# Changing a nanobody one residue at a time against LC3C

The target is human microtubule-associated protein 1 light chain 3 gamma (LC3C).

Target sequence: MPPPQKIPSVRPFKQRKSLAIRQEEVAGIRAKFPNKIPVVVERYPRETFLPPLDKTKFLVPQELTMTQFLSIIRSRMVLRATEAFYLLVNNKSLVSMSATMAEIYRDYKDEDGFVYMTYASQETFG

Starting nanobody, numbered sequentially along the chain: QLQLVESGGGLVQPGGSLRLSCEASGSISGILEMAWYRQAPGKQRELVAWIVAEVWTDYADSVKGRFTISRDNAKNTVYLQMNSLRPEDTAIYYCAALQLRGDPATMHWGKGTPVTVSS

A model of the two together, with the target as the first chain:
């Protein structure tokens, strides 16, 4: 019986694109939209419970809170009202739900200029 | 209320081209991105292409190099230029918009426009 979800065979974004290419992409976006934050959202490595997210790259206003961003990510999943998930920054850090993307960018941006996050279920993370 | 209306679908031969249009009207403030999805019979809906801020785009691997998403802000319209069409591209194509006007964010969908690629 095949699994109901596509098994990821896709390498992480950092492994699919060179640092130079990633830096060039961010530089172009930041030059045109200096008040927006580019974010890459990927599946936590051992996550098997949550439905797949349909895209990995997001561009969001710098004043957006983590609460609002979690709402955006949730809107792209088919979840029951009682189902929850976490967004981890740099695959390990939970941040305040009131933190803005500007604050997260300042504190956590990658050398390429993206902010990296992973989504994980309660069953997987905690 | 945000409304999305697709047009431009139809029957086309393999190797042919179509241009889909999606016009947004009504409550259009707060749109963060627009996208094209497709759903073939018996299959799950899949993301085909998305566009943010007229310039930041990406595509499903199955359509890269053949499809181009673009936006005309003066007309509040998003396009999908589909070239080198294959029978596997046969599907109902849906326009979608992610809108944040408060909490939570909402995905809005058009009714869809059918595309058939066949001899």
């Amino acid at each position: 019986m095949p699994p109901p979800q596509k098994i990821p065979s896709v390498r992480p974004f950092k492994q699919r694109k060179s640092l130079a290419i990633r830096q060039e992409e961010v530089a172009g976006i930041r030059a045109k939209f200096p008040n927006k934050i580019p974010v890459v959202v990927e599946r936590y490595p051992r996550e098997t419970f949550l439905p797949p997210l349909d895209k990995t790259k997001f561009l969001v206003p710098q004043e957006l809170t983590m609460t609002q961003f979690l709402s955006i990510i949730r809107s792209r999943m088919v979840l029951r009202a009682t189902e929850a998930f976490y967004l981890l920054v740099n695959n390990k850090s939970l941040v305040s739900m009131s933190a803005t993307m500007a604050e997260i960018y300042r504190d956590y941006k990658d050398e390429d200029g993206f902010v990296y996050m992973t989504y994980a279920s309660q069953e997987t993370f905690g | 209320q945000l409304q999305l209306v697709e047009s431009g679908g139809g029957l086309v031969q393999p190797g042919g081209s179509l241009r889909l249009s999606c016009e947004a009207s009504g409550s259009i403030s707060g749109i963060l991105e627009m996208a094209w999805y497709r759903q073939a019979p018996g299959k799950q809906r899949e993301l085909v292409a998305w566009i943010v801020a007229e310039v930041w785009t990406d595509y499903a691997d199955s359509v890269k190099g053949r499809f181009t998403i673009s936006r005309d802000n003066a007309k509040n319209t998003v396009y999908l230029q589909m070239n080198s069409l294959r029978p596997e591209d046969t599907a109902i194509y849906y326009c979608a918009a992610l809108q944040l006007r408060g909490d939570p964010a909402t995905m809005h969908w058009g009714k869809g426009t059918p595309v058939t690629v066949s001899s």

All structures and binding outcomes described here are computed predictions, not measurements.

## Candidate 1: V55E

In the starting nanobody, Val55 of CDR2 rests against the target's Lys32 and Phe33. Changing it to glutamate is predicted to improve binding, and this candidate becomes the running best.

Glu55 gives up Phe33 but stays against Lys32 and forms a salt bridge with it. In CDR3, Leu98 and Ala105 gain contact with target Ile72 and Ser71, respectively. A polar side chain probably suits the charged tip of Lys32 better than valine does.

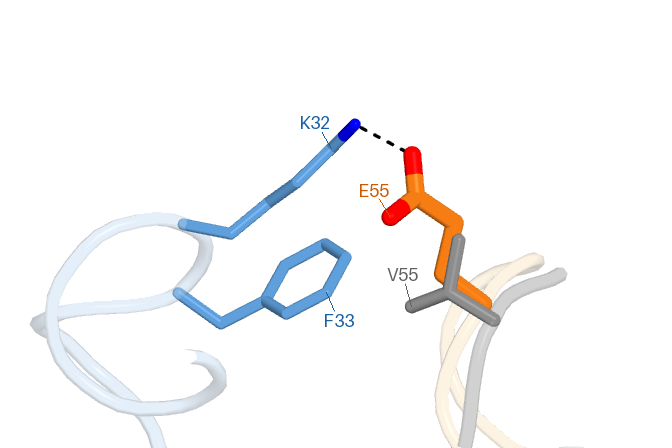
V55E beside target Lys32 and Phe33, with the old side chain gray, the new one orange and target residues blue. Throughout, dashed lines are the polar contacts of just the one model drawn; a bond that most other predictions lack is treated as absent in the text.

## Candidate 2: M107L

Met107 in CDR3 lies against the target's Ser75 and Arg76. With leucine in its place, predicted binding is weaker, so methionine stays.

Leu107 only grazes those residues, and binder Trp56 loses its hydrogen bond to target Glu25. Although both side chains are hydrophobic, the shorter, branched leucine seems to lack the reach of methionine.

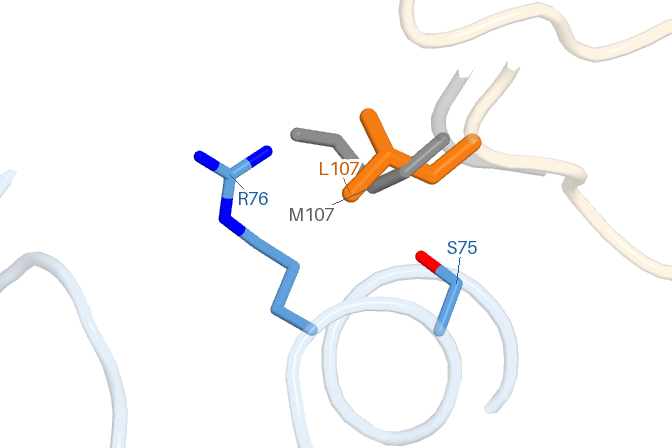
M107L with target Ser75 and Arg76.

## Candidate 3: A53L

This change enlarges Ala53, a CDR2 residue that touches target Phe33. Leucine is predicted to be tolerated but brings no clear gain, and it is not kept.

Leu53 makes only glancing contact with the target's Phe33 and Lys36. Extra hydrophobic bulk generally pays when it becomes buried, and here it apparently finds no pocket to fill.

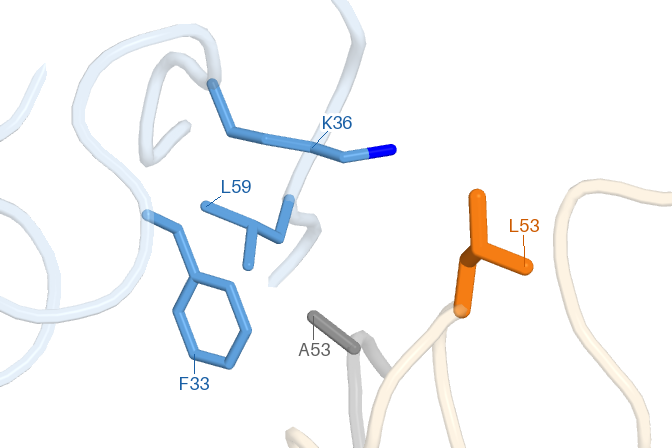
A53L with target Phe33, Lys36 and Leu59.

## Candidate 4: V52M

Val52 in CDR2 sits against Leu59 on a strand of the target. Methionine here leaves predicted binding about the same, and the running best keeps valine.

Met52 extends across target Lys57, Phe58 and Leu59, but the binder's Trp50 loses Lys57 and its Trp56 loses Phe58. The longer side chain may simply take over surface that its neighbors already covered.

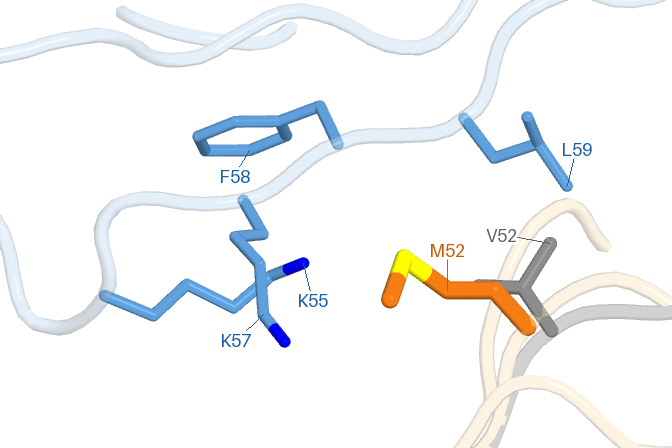
V52M with target Lys55, Lys57, Phe58 and Leu59.

## Candidate 5: P104I

Isoleucine replaces Pro104, a CDR3 residue that just brushes target Ser71. The change is predicted to be severely damaging and is dropped.

The nanobody can no longer be placed reliably on the target, so no new contacts can be trusted. One possibility is that a bulky hydrophobic side chain disturbs the shape of the loop. A residue can matter even when it makes little direct contact.

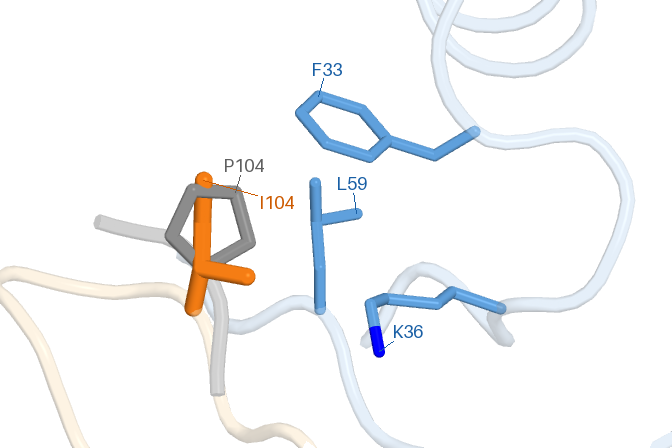
P104I, with the old binder laid onto the new pose and target Phe33, Lys36 and Leu59 drawn.

## Candidate 6: E33W

Glu33 in CDR1 forms salt bridges with the target's Lys55 and Arg76. Swapping it for tryptophan is predicted to impair binding greatly, and glutamate is retained.

The modelled complex is too uncertain to show what Trp33 touches. Tryptophan removes the negative charge and puts a large ring beside basic residues, so lost charge pairing, crowding or both could be responsible.

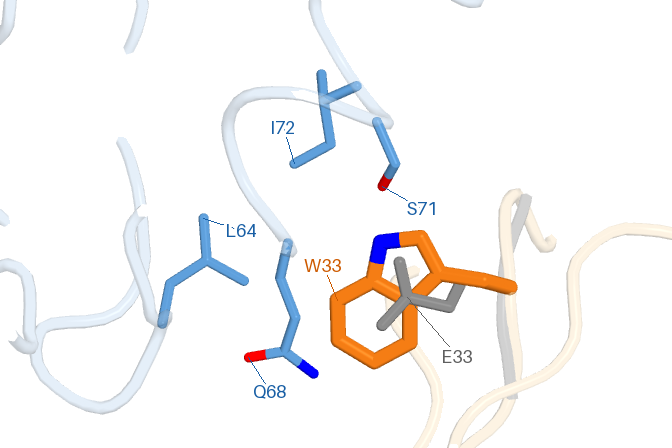
E33W, with the old binder laid onto the new pose and target Leu64, Gln68, Ser71 and Ile72 drawn.

## Candidate 7: L98E

Leu98 in CDR3 makes a hydrophobic contact with Ile72 on a target helix. A change to glutamate is computed to be favorable and joins V55E in the running best.

Glu98 still touches Ile72, while adding a hydrogen bond to target Ser75 and a salt bridge to Arg76. Its carbon stem appears to do leucine's job as its carboxylate reaches the polar residues farther along the helix. This probably outweighs losses elsewhere, including the hydrogen bond from binder Trp56 to target Glu25.

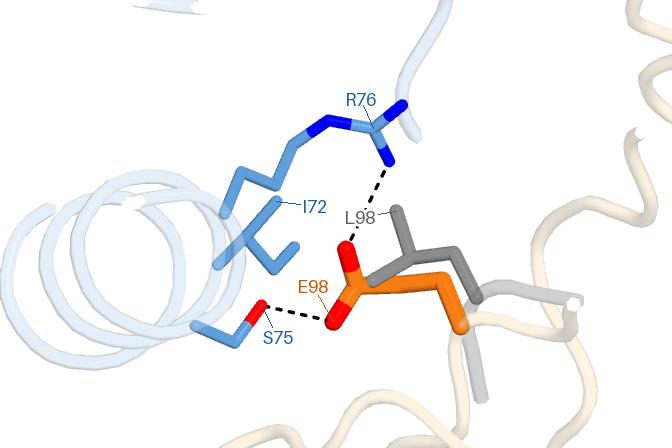
L98E with target Ile72, Ser75 and Arg76.

## Candidate 8: V52L

Binder Val52, still resting on target Leu59, grows by one carbon to leucine. Predicted binding is weaker than for the running best, and the change is set aside.

Leu52 reaches target Phe58 as well as Leu59, but binder Trp56 loses contact with target Phe33 and Phe58. Leucine's forked end may crowd the tryptophan more than the flexible methionine does.

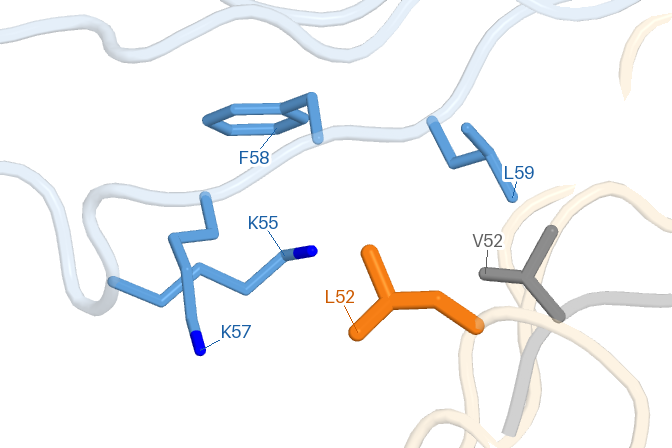
V52L with target Lys55, Lys57, Phe58 and Leu59.

## Candidate 9: E55V

Binder Glu55, which forms the salt bridge with target Lys32, returns to valine, now with Glu98 present. This is computed to be strongly unfavorable, so Glu55 stays.

Val55 touches the target's Lys32 and Phe33 but cannot pair with the lysine's charge. Binder Trp56 regains its hydrogen bond to target Glu25 without making up the difference. The result supports a preference for polarity beside Lys32.

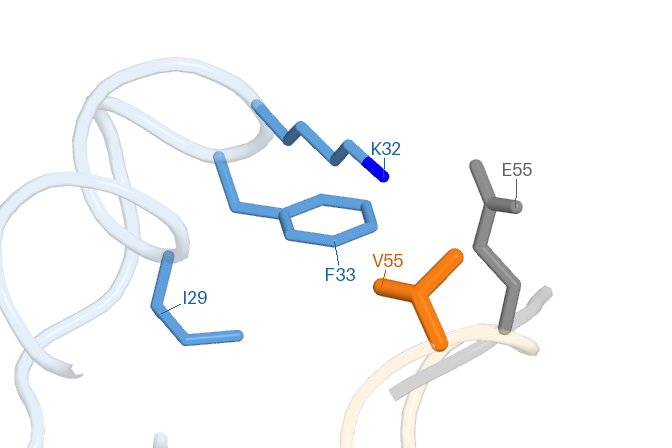
E55V with target Ile29, Lys32 and Phe33.

## Candidate 10: P104T

Pro104 of CDR3, in faint contact with target Ser71, becomes threonine. The change is predicted to be slightly helpful and is carried into the running best.

Thr104 itself hardly meets Ser71, and the new contacts come from its neighbors. The backbones of binder Gly102 and Asp103 form hydrogen bonds to target Gln68 and Ser71, respectively, and Asp103 settles against target Thr67. Removing the proline ring may let the loop adjust, provided the replacement is less bulky than isoleucine.

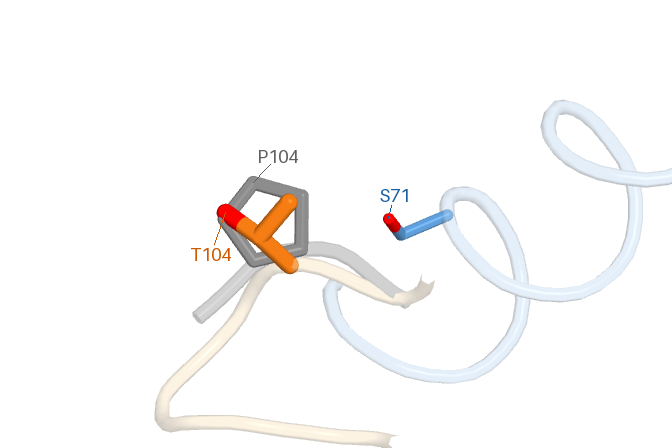
P104T with target Ser71.

## Candidate 11: V52T

Threonine keeps the shape of binder Val52, which touches target Leu59, but exchanges a methyl group for a hydroxyl. It is predicted to be harmful, and valine remains.

Thr52 has no stable contact with the target, and the salt bridge from binder Glu55 to target Lys32 disappears. New framework contacts near the target's N terminus do not compensate. The hydroxyl is probably a poor partner for the nonpolar Leu59.

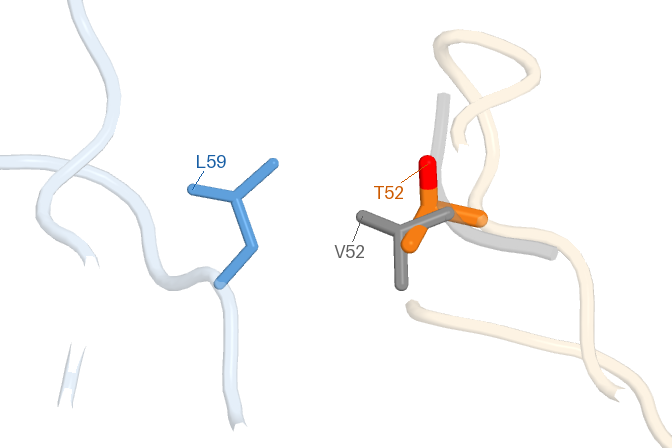
V52T with target Leu59.

## Candidate 12: E55V

With Thr104 now in place, valine again replaces binder Glu55, the partner of target Lys32. Predicted binding is weaker, and the running best is unchanged.

Val55 touches only target Phe33, while the framework picks up contacts near the target's N terminus. Valine trails glutamate in each background tried, by differing margins, which suggests a local preference at this site.

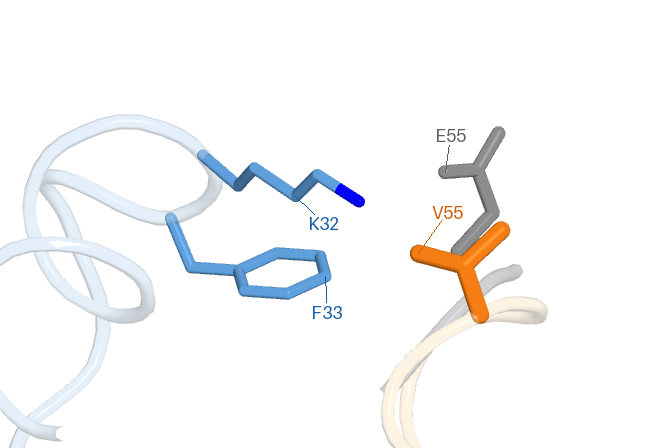
E55V with target Lys32 and Phe33.

## Candidate 13: E55T

Binder Glu55, with its salt bridge to target Lys32, is changed to the uncharged threonine. This is predicted to be harmless, though with no clear advantage it is not adopted.

Thr55 lies against Lys32 and forms a hydrogen bond with it, so a negative charge appears dispensable. Because threonine and valine are nearly the same shape, their different outcomes point to polarity as the useful property.

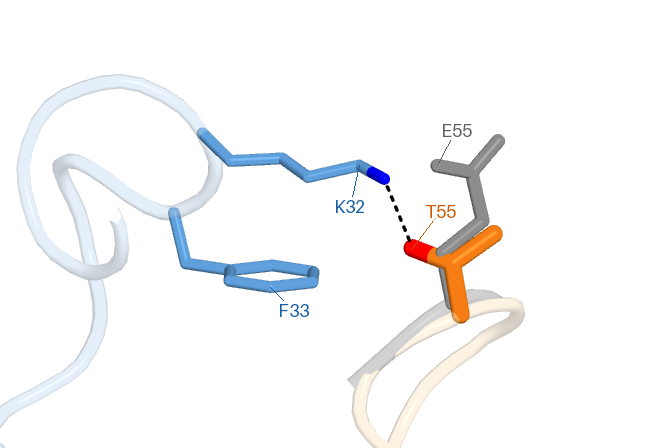
E55T with target Lys32 and Phe33.

## Candidate 14: T104A

Thr104 in CDR3, which only skims target Ser71, is trimmed to alanine. Predicted binding is essentially unchanged, and threonine is kept.

Ala104 has the same marginal contact, and the surrounding interface holds. The slight benefit of P104T therefore probably comes from replacing proline with a small residue, with little owed to the hydroxyl.

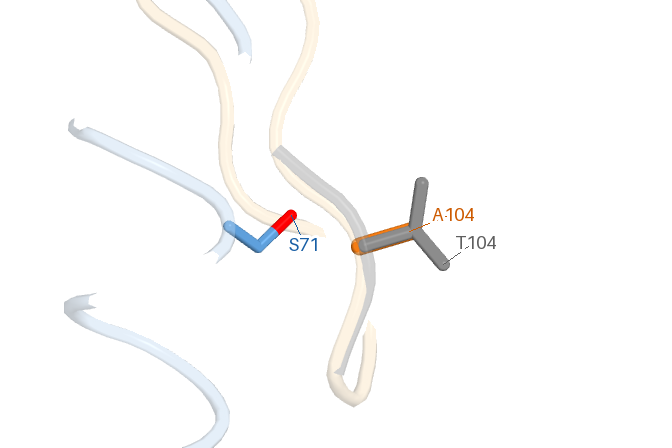
T104A with target Ser71.

## Candidate 15: L100Q

Leu100 in CDR3 leans on target Gln68. Glutamine is predicted to be tolerated, with no real gain or loss, so the running best retains leucine.

Gln100 touches Gln68 too, without adding a hydrogen bond. Binder Glu98 picks up contact with target Ile72, while binder Asp103 loses its backbone hydrogen bond to target Ser71. The position seems to accept either a polar or a nonpolar side chain of this size.

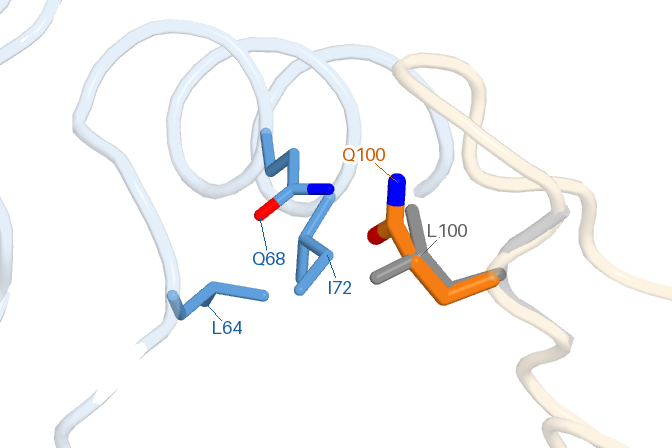
L100Q with target Leu64, Gln68 and Ile72.

## Candidate 16: E55D

Aspartate keeps the charge of binder Glu55 but shortens the side chain that reaches target Lys32. The change is computed to be about neutral and is not carried forward.

Asp55 loses the salt bridge and scarcely meets the target's Lys32 and Phe33. Neighboring binder Glu54 gains contact with target Phe33 and Lys36, which may compensate. The contacts do not fully explain the result, though it fits a general preference for polar residues here.

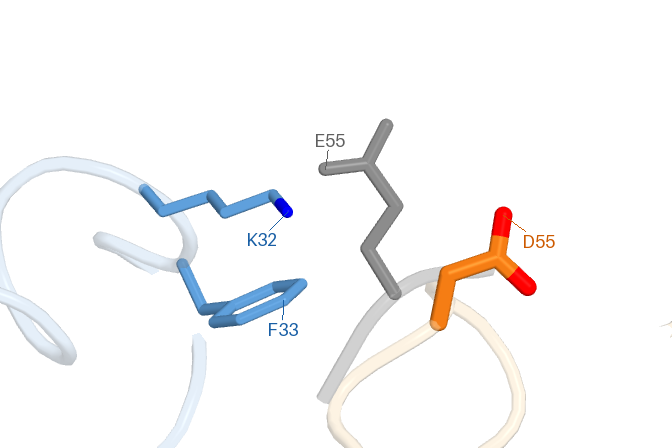
E55D with target Lys32 and Phe33.

## The final design

The overall best is candidate 10, which carries V55E, L98E and P104T. Its predicted binding is much stronger than that of the starting nanobody, and its interface is modelled with confidence.

Final sequence: QLQLVESGGGLVQPGGSLRLSCEASGSISGILEMAWYRQAPGKQRELVAWIVAEEWTDYADSVKGRFTISRDNAKNTVYLQMNSLRPEDTAIYYCAAEQLRGDTATMHWGKGTPVTVSS

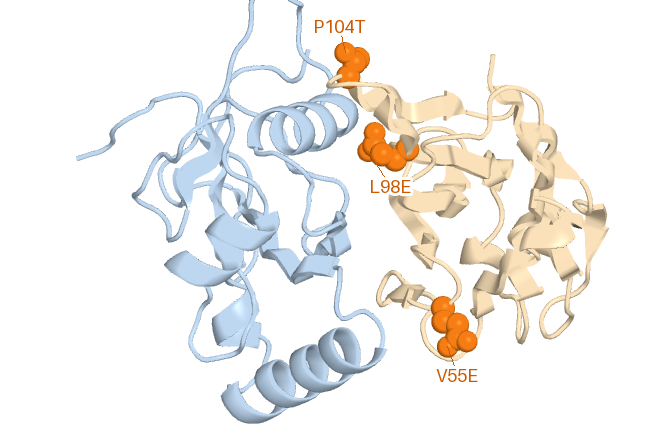
The whole final complex, with the target pale blue, the binder pale orange and the side chains changed by V55E, L98E and P104T as orange spheres.

## What this target wants from a binder

The predictions favor acidic side chains facing the target's basic residues. Binder Glu33 pairs with target Lys55 and Arg76, and binder Glu98 engages Ser75 and Arg76. Beside target Lys32, binder position 55 does best with a polar residue: glutamate, threonine and aspartate fare about equally.

Hydrophobic contact centers on CDR2, where Val52 meets target Leu59 and Trp56 spans the target's Ile29, Phe33 and Lys57 to Leu59. Binder Asp58 adds a salt bridge to Lys57, though its role and that of Trp56 are inferred from contacts alone. Along the target helix from Thr67 to Arg76, the predictions favor a long methionine at binder position 107 and, slightly, a small residue at 104 that may help the CDR3 backbone form hydrogen bonds.

On the binder, the predictions argue against tryptophan at 33, leucine or threonine at 52, valine at 55, isoleucine at 104 and leucine at 107. None of the larger hydrophobic side chains tried improves predicted binding, whereas polar partners for the target's Lys32 and Arg76 do.